# Mutating an antibody Fv against the KH domain of Era

The target was the KH type-2 domain of the GTPase Era from Fusobacterium nucleatum subsp. nucleatum: TRDEIPHSVAIEIINVERKEGKKDKFDINIYVERDSQKGIIIGKDGKMLKEIGVEARKEIEELLGEKIYLGLWVKVKD

The starting antibody Fv was: VH: EVKLVESGGGLVKPGGSLKLSCAASGFTFSDHFMSWVRQSPEKRLEWVAEVTTDGKDKYYPDTVTGRFTISRDNAKNILYLEMSSLRSEDTAMYYCTRTSGLDGQVGLFGYWGQGTLVTVSA VL: DILLTQSPASLSASVGETVTITCRASENIRDRLAWYQQKQGKSPQLLVYNANKLLEGVPSRFSGSGSDTQFSLKINTLQPEDFGTYYCQHDYVFQATFGGGTKLEIK

Folding the sequences together gives this model.
Amino acid sequence: TRDEIPHSVAIEIINVERKEGKKDKFDINIYVERDSQKGIIIGKDGKMLKEIGVEARKEIEELLGEKIYLGLWVKVKD
Amino acid sequence: EVKLVESGGGLVKPGGSLKLSCAASGFTFSDHFMSWVRQSPEKRLEWVAEVTTDGKDKYYPDTVTGRFTISRDNAKNILYLEMSSLRSEDTAMYYCTRTSGLDGQVGLFGYWGQGTLVTVSA
Amino acid sequence: DILLTQSPASLSASVGETVTITCRASENIRDRLAWYQQKQGKSPQLLVYNANKLLEGVPSRFSGSGSDTQFSLKINTLQPEDFGTYYCQHDYVFQATFGGGTKLEIK
Repeated sequence: TRDEIPHSVAIEIINVERKEGKKDKFDINIYVERDSQKGIIIGKDGKMLKEIGVEARKEIEELLGEKIYLGLWVKVKD
Repeated sequence: EVKLVESGGGLVKPGGSLKLSCAASGFTFSDHFMSWVRQSPEKRLEWVAEVTTDGKDKYYPDTVTGRFTISRDNAKNILYLEMSSLRSEDTAMYYCTRTSGLDGQVGLFGYWGQGTLVTVSA
Repeated sequence: DILLTQSPASLSASVGETVTITCRASENIRDRLAWYQQKQGKSPQLLVYNANKLLEGVPSRFSGSGSDTQFSLKINTLQPEDFGTYYCQHDYVFQATFGGGTKLEIK
């Protein structure tokens, strides 16, 4: 994640789907403690979250050596 | 008011090249991811390119990778799509779009231009 | 390669009727589904995001539902301005796929 993310953020990989002949699919939750923090992570018009997605996709693809599907969700932790 | 105006479409032969432009106004262009979406004569929609706010990262589906190049000029508020090695299946209305984010869904196409028609025919 | 299959491909209905359009995903996409409306001669317009959330300004007669692989767009009490083509769309980071469209015609 980026340096500007609040220290109260937690990450959970919900699902990793690997099927022969298909791109791997990574579904990831980003948890924040309060609804107001959700807006910070998403950013104006989703810019911050999308930038997080850019960096995450690059890192995962570099590690695996292949292209992937990446889905991100921002959730408020109970 | 967000306004996107595409231009540069036309008739081109297979194997040819064409460069599309999209003039943007009514918003801070450099703050937004931009995309191109095309619509075939059969009315199927396909995303074909997206570029990051600073223009450094560019993304394409396999159908156009290596043939299309998206770029942007943030000083002039213009989005471009360079198309080469054109095929008949590239015939479509090409829409300039501002990629939008709503409540965590960040791959939405909330603002569209009127489109510019590209016809690839022998 | 995540595919979206819309049904029906076309539908005829009268003003005042209620219609439902479906979209099926080839893989679990959770709530990552949007709906667009395209009127004749116009560009598409976003209606619904996150499967069931209406964009501001969209009439309440539209509603989205579903999750995972099965999604629906319901239009209550059709108005003359509702005829056109409807598309579903999913997104992952820099990956977007549209359904094939459902043409809604006046009967």

The site combined a helical face bearing K38, K50, R57 and K58, a loop containing D45, and strands bearing K25, D27 and Y69 to V74. Antibody residues are marked VH or VL, unmarked residues belong to the target, and numbering is sequential along each chain. All structures and binding effects here were computed, not measured. Each variant was compared with the reference, the best design up to that point.

## VL Q to E at position 95

What this mutation did was boost predicted binding. The glutamine in CDR-L3 had rested against Y69. Glutamate kept that contact and added a salt bridge to R57, the likely source of the gain. This variant became the reference.

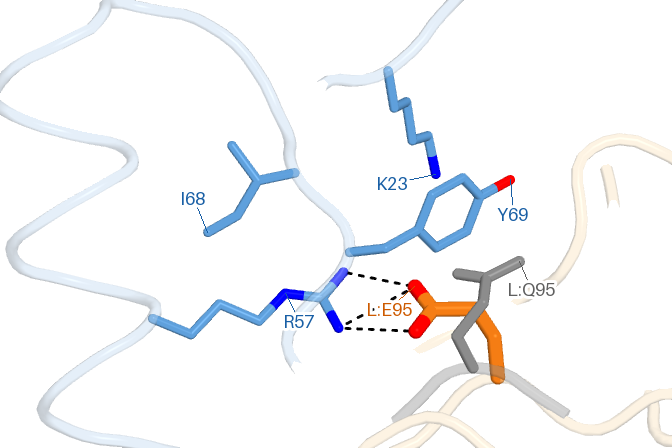
VL Q to E at position 95 near K23, R57, I68 and Y69, with the old side chain gray, the new one orange and target residues blue. Here and below, any dashes link polar atoms that lie close in one sampled model; the text follows the consensus of the predictions, so the two can differ.

## VL R to Y at position 32 and F to Y at position 94

With both mutations, the modelled hold on the target was looser. VL Y32 kept the arginine's hydrogen bond to the L72 backbone and lay against G71 and W73. VL Y94 left K50 and V54 to hydrogen-bond with R57. Neither could be blamed individually, and both were discarded.

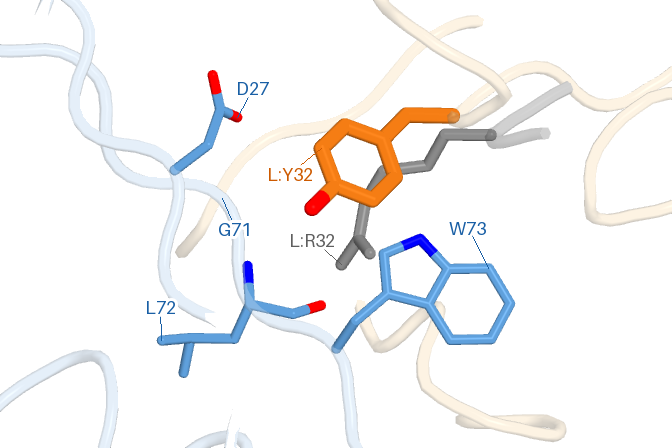
VL R to Y at position 32, with D27, G71, L72 and W73.

## VL Y to I at position 92

This mutation severely undermined the predicted interaction. The CDR-L3 tyrosine had spanned K25, Y69 and L70, whereas isoleucine reached only Y69 and G71. A shorter, branched side chain probably could not cover this surface as a flat ring did.

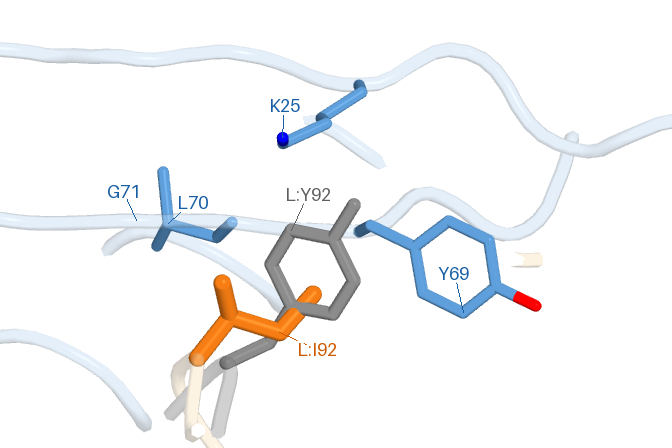
VL Y to I at position 92, with K25, Y69, L70 and G71.

## VH G to F at position 101

Against the reference, this variant was predicted to be far worse. The CDR-H3 glycine had made a backbone-to-backbone hydrogen bond with D45. With phenylalanine, no reliable bound arrangement emerged, suggesting that such a close approach left no room for a ring.

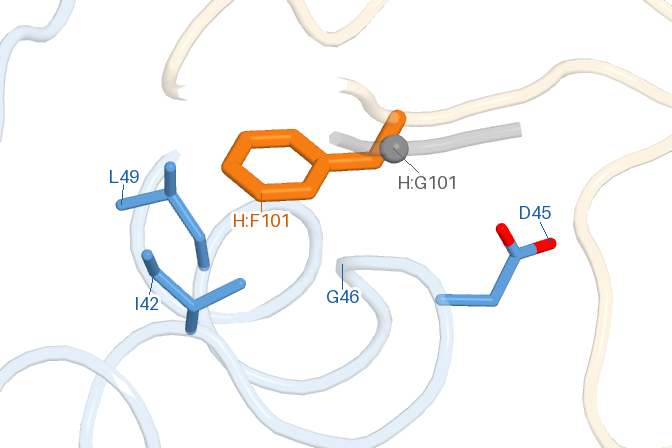
VH G to F at position 101, with I42, D45, G46 and L49.

## VH G to Y at position 107

The mutation made predicted binding much weaker. Glycine had only grazed K50, and tyrosine packed against it, but VH F33 lost E51 and the VL V93 backbone lost its hydrogen bond to K50. The added bulk may have displaced its neighbours.

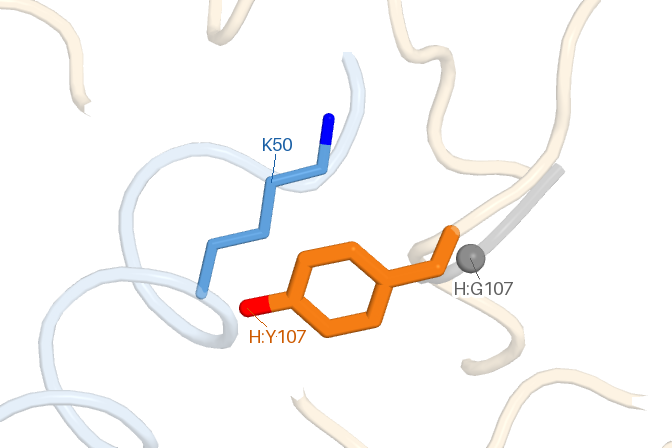
VH G to Y at position 107, with K50.

## VH D to A at position 103

Once alanine was in the sequence, expected affinity was lower. The CDR-H3 aspartate had formed a salt bridge with K38, while alanine merely brushed I42. Losing the charge pair was the simplest explanation.

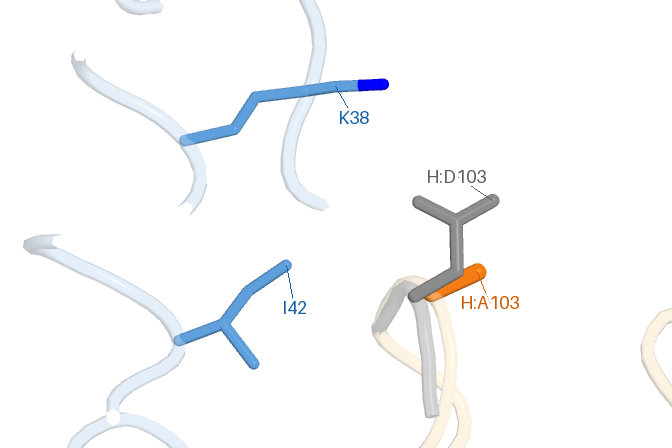
VH D to A at position 103, with K38 and I42.

## VH G to D at position 104

This mutation improved computed binding. Glycine had hardly met I42, L49 and L72. Aspartate packed against V74 and hydrogen-bonded to its backbone, apparently giving CDR-H3 another anchor on the strand. The variant became the reference.

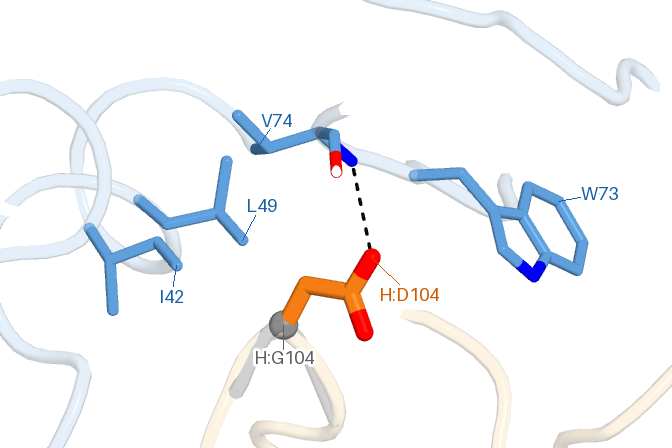
VH G to D at position 104, with I42, L49, W73 and V74.

## VL Y to F at position 92 and F to V at position 94

Together, these mutations tightened the predicted hold. VL F92 gave up the tyrosine's hydrogen bond to K25 and its contact with G71, but still covered K25, Y69 and L70. VL V94 only skimmed V54 and R57, where phenylalanine had pressed on K50 and V54. Elsewhere, VH D104 gained contact with W73. The contacts did not clearly explain the improvement, and both mutations entered the reference with the credit undivided.

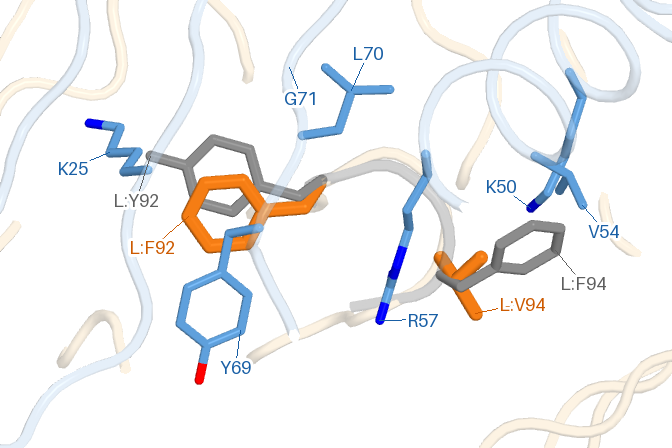
VL Y to F at position 92 and F to V at position 94, with K25, K50, V54, R57, Y69, L70 and G71.

## VH E to Q at position 50

The modelled interaction was essentially undisturbed by this mutation. The CDR-H2 glutamate had formed a salt bridge with K50, and glutamine made no lasting contact. VH T99 gained packing and a backbone hydrogen bond with K50, perhaps compensating. The reference kept its glutamate.

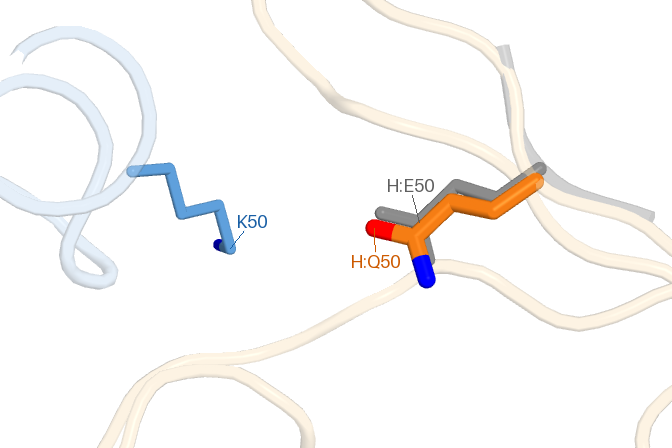
VH E to Q at position 50, with K50.

## VH T to V at position 99

This variant and the reference were roughly equivalent in prediction. Threonine in CDR-H3 had scarcely reached K50, whereas the similarly sized valine packed against it. That contact seemed to add little, and the mutation was not retained.

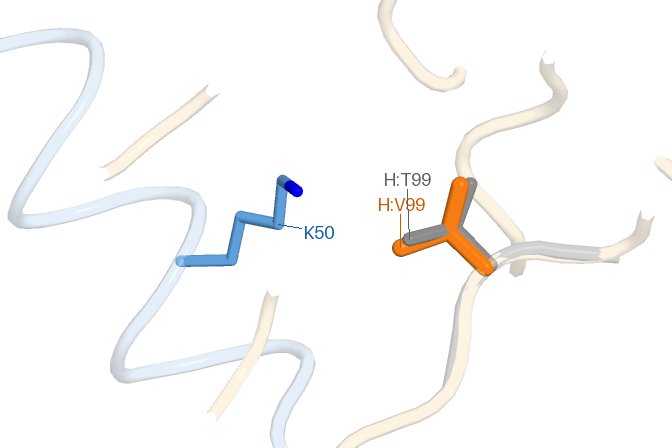
VH T to V at position 99, with K50.

## VH D to S at position 104

The mutation made little difference to predicted binding. Serine lost the packing against V74 but kept both the W73 contact and the hydrogen bond to the V74 backbone. This suggested that the bond mattered more than the charge. Aspartate stayed in the reference.

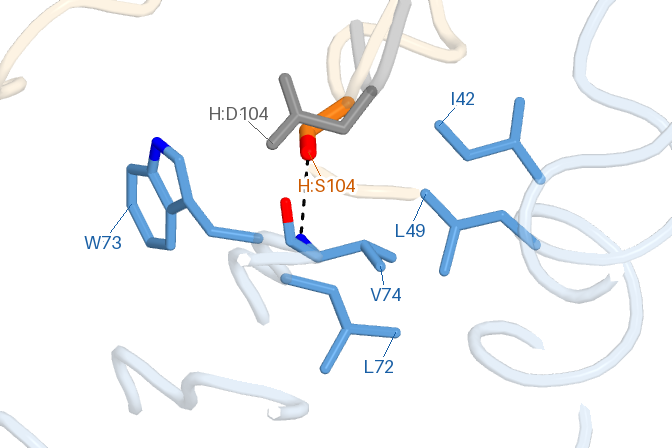
VH D to S at position 104, with I42, L49, L72, W73 and V74.

## VL R to G at position 32

With glycine in place, computed affinity fell. The CDR-L1 arginine had hydrogen-bonded to the L72 backbone and lain against W73, which glycine barely reached. VL R30 also lost its salt bridge to D27, so the damage probably spread along the loop.

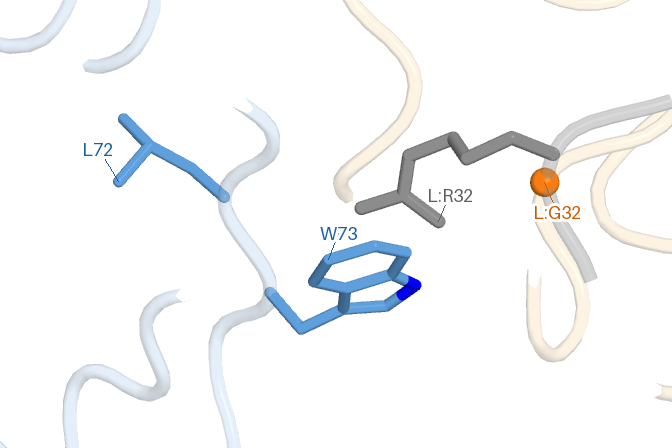
VL R to G at position 32, with L72 and W73.

## VH E to V at position 50 and VL R to G at position 32

This pair reduced predicted binding. Neither new residue held a steady contact, so the salt bridge to K50 and the arginine's grip on L72 and W73 were gone. Because the VL mutation had been unfavorable alone, the result did not show that VH V50 was harmful.

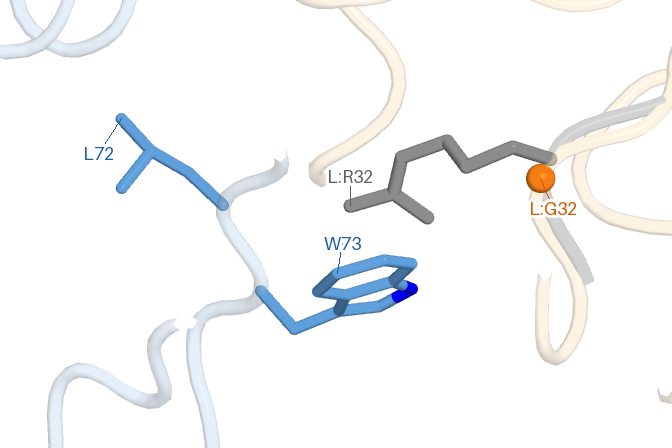
VL R to G at position 32 in the double mutant, with L72 and W73.

## VL R to E at position 30 and F to Y at position 92

The expected hold loosened with these mutations. VL E30 still touched W73 but lacked the arginine's salt bridge to D27, while VL Y92 covered the same residues as phenylalanine. Charge reversal near an acidic residue was a plausible cause, although it was not tested alone.

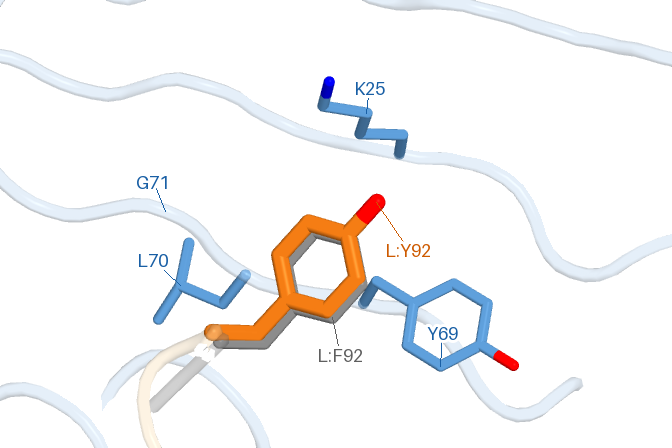
VL F to Y at position 92, with K25, Y69, L70 and G71.

## VH G to M at position 101 and V to A at position 106

These mutations badly undermined the modelled interaction. VH M101 packed against G46 and L49 but lost the backbone bond to D45, and the salt bridge from VH R98 to D45 also broke. VH A106 kept its backbone hydrogen bond to K50 but lost the valine's packing on G46, L49 and K50. Crowding at position 101 would fit the phenylalanine result, but either mutation could have contributed.

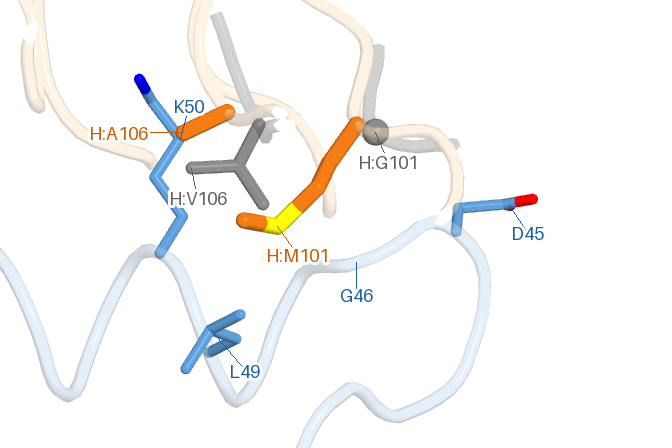
VH G to M at position 101 and V to A at position 106, with D45, G46, L49 and K50.

## VH D to V at position 104

This mutation made predicted binding weaker. Valine packed against L49, W73 and V74, but its side chain could not hydrogen-bond to the V74 backbone. Together with the glycine and serine results, this implied that the position benefited more from a polar partner than from hydrophobic contact.

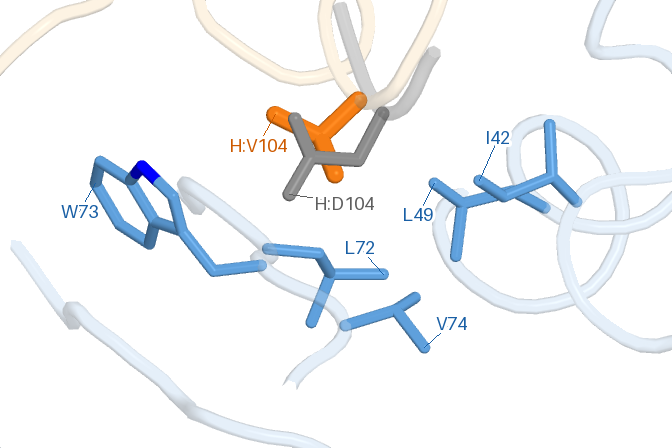
VH D to V at position 104, with I42, L49, L72, W73 and V74.

## The final design

The best design carried VH G to D at position 104, and VL Y to F at position 92, F to V at position 94 and Q to E at position 95. It had a confidently modelled interface and was predicted to bind far better than the starting Fv.

Its sequence was: VH: EVKLVESGGGLVKPGGSLKLSCAASGFTFSDHFMSWVRQSPEKRLEWVAEVTTDGKDKYYPDTVTGRFTISRDNAKNILYLEMSSLRSEDTAMYYCTRTSGLDDQVGLFGYWGQGTLVTVSA VL: DILLTQSPASLSASVGETVTITCRASENIRDRLAWYQQKQGKSPQLLVYNANKLLEGVPSRFSGSGSDTQFSLKINTLQPEDFGTYYCQHDFVVEATFGGGTKLEIK

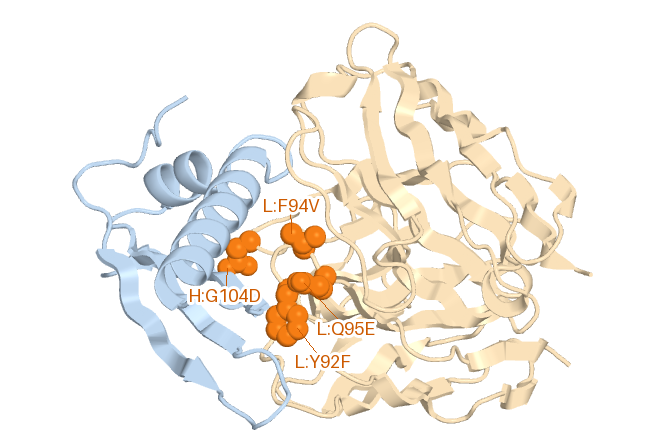
The final complex, with the target pale blue, the Fv pale orange and side chains differing from the start as orange spheres.

## What the predictions favored

The predictions favored acidic side chains at VL 95, facing R57 and finally K23 as well, and at VH 103, facing K38. The salt bridge from VH E50 to K50 appeared dispensable. Along the strands, they favored an aromatic ring at VL 92, arginine at VL 32 against L72 and W73, and a small hydrogen-bonding residue, aspartate or serine, at VH 104 beside V74. Arginine at VL 30, valine at VH 106 and valine at VL 94 belonged to the best design, but were tested only in paired mutations.

The changes to avoid were bulky replacements for the glycines at VH 101 and 107, loss of the ring at VL 92, removal of the side chain at VL 32, and nonpolar residues at VH 103 or 104. Extra packing did not reliably help predicted binding, especially when it came at the cost of a hydrogen bond to the target's backbone.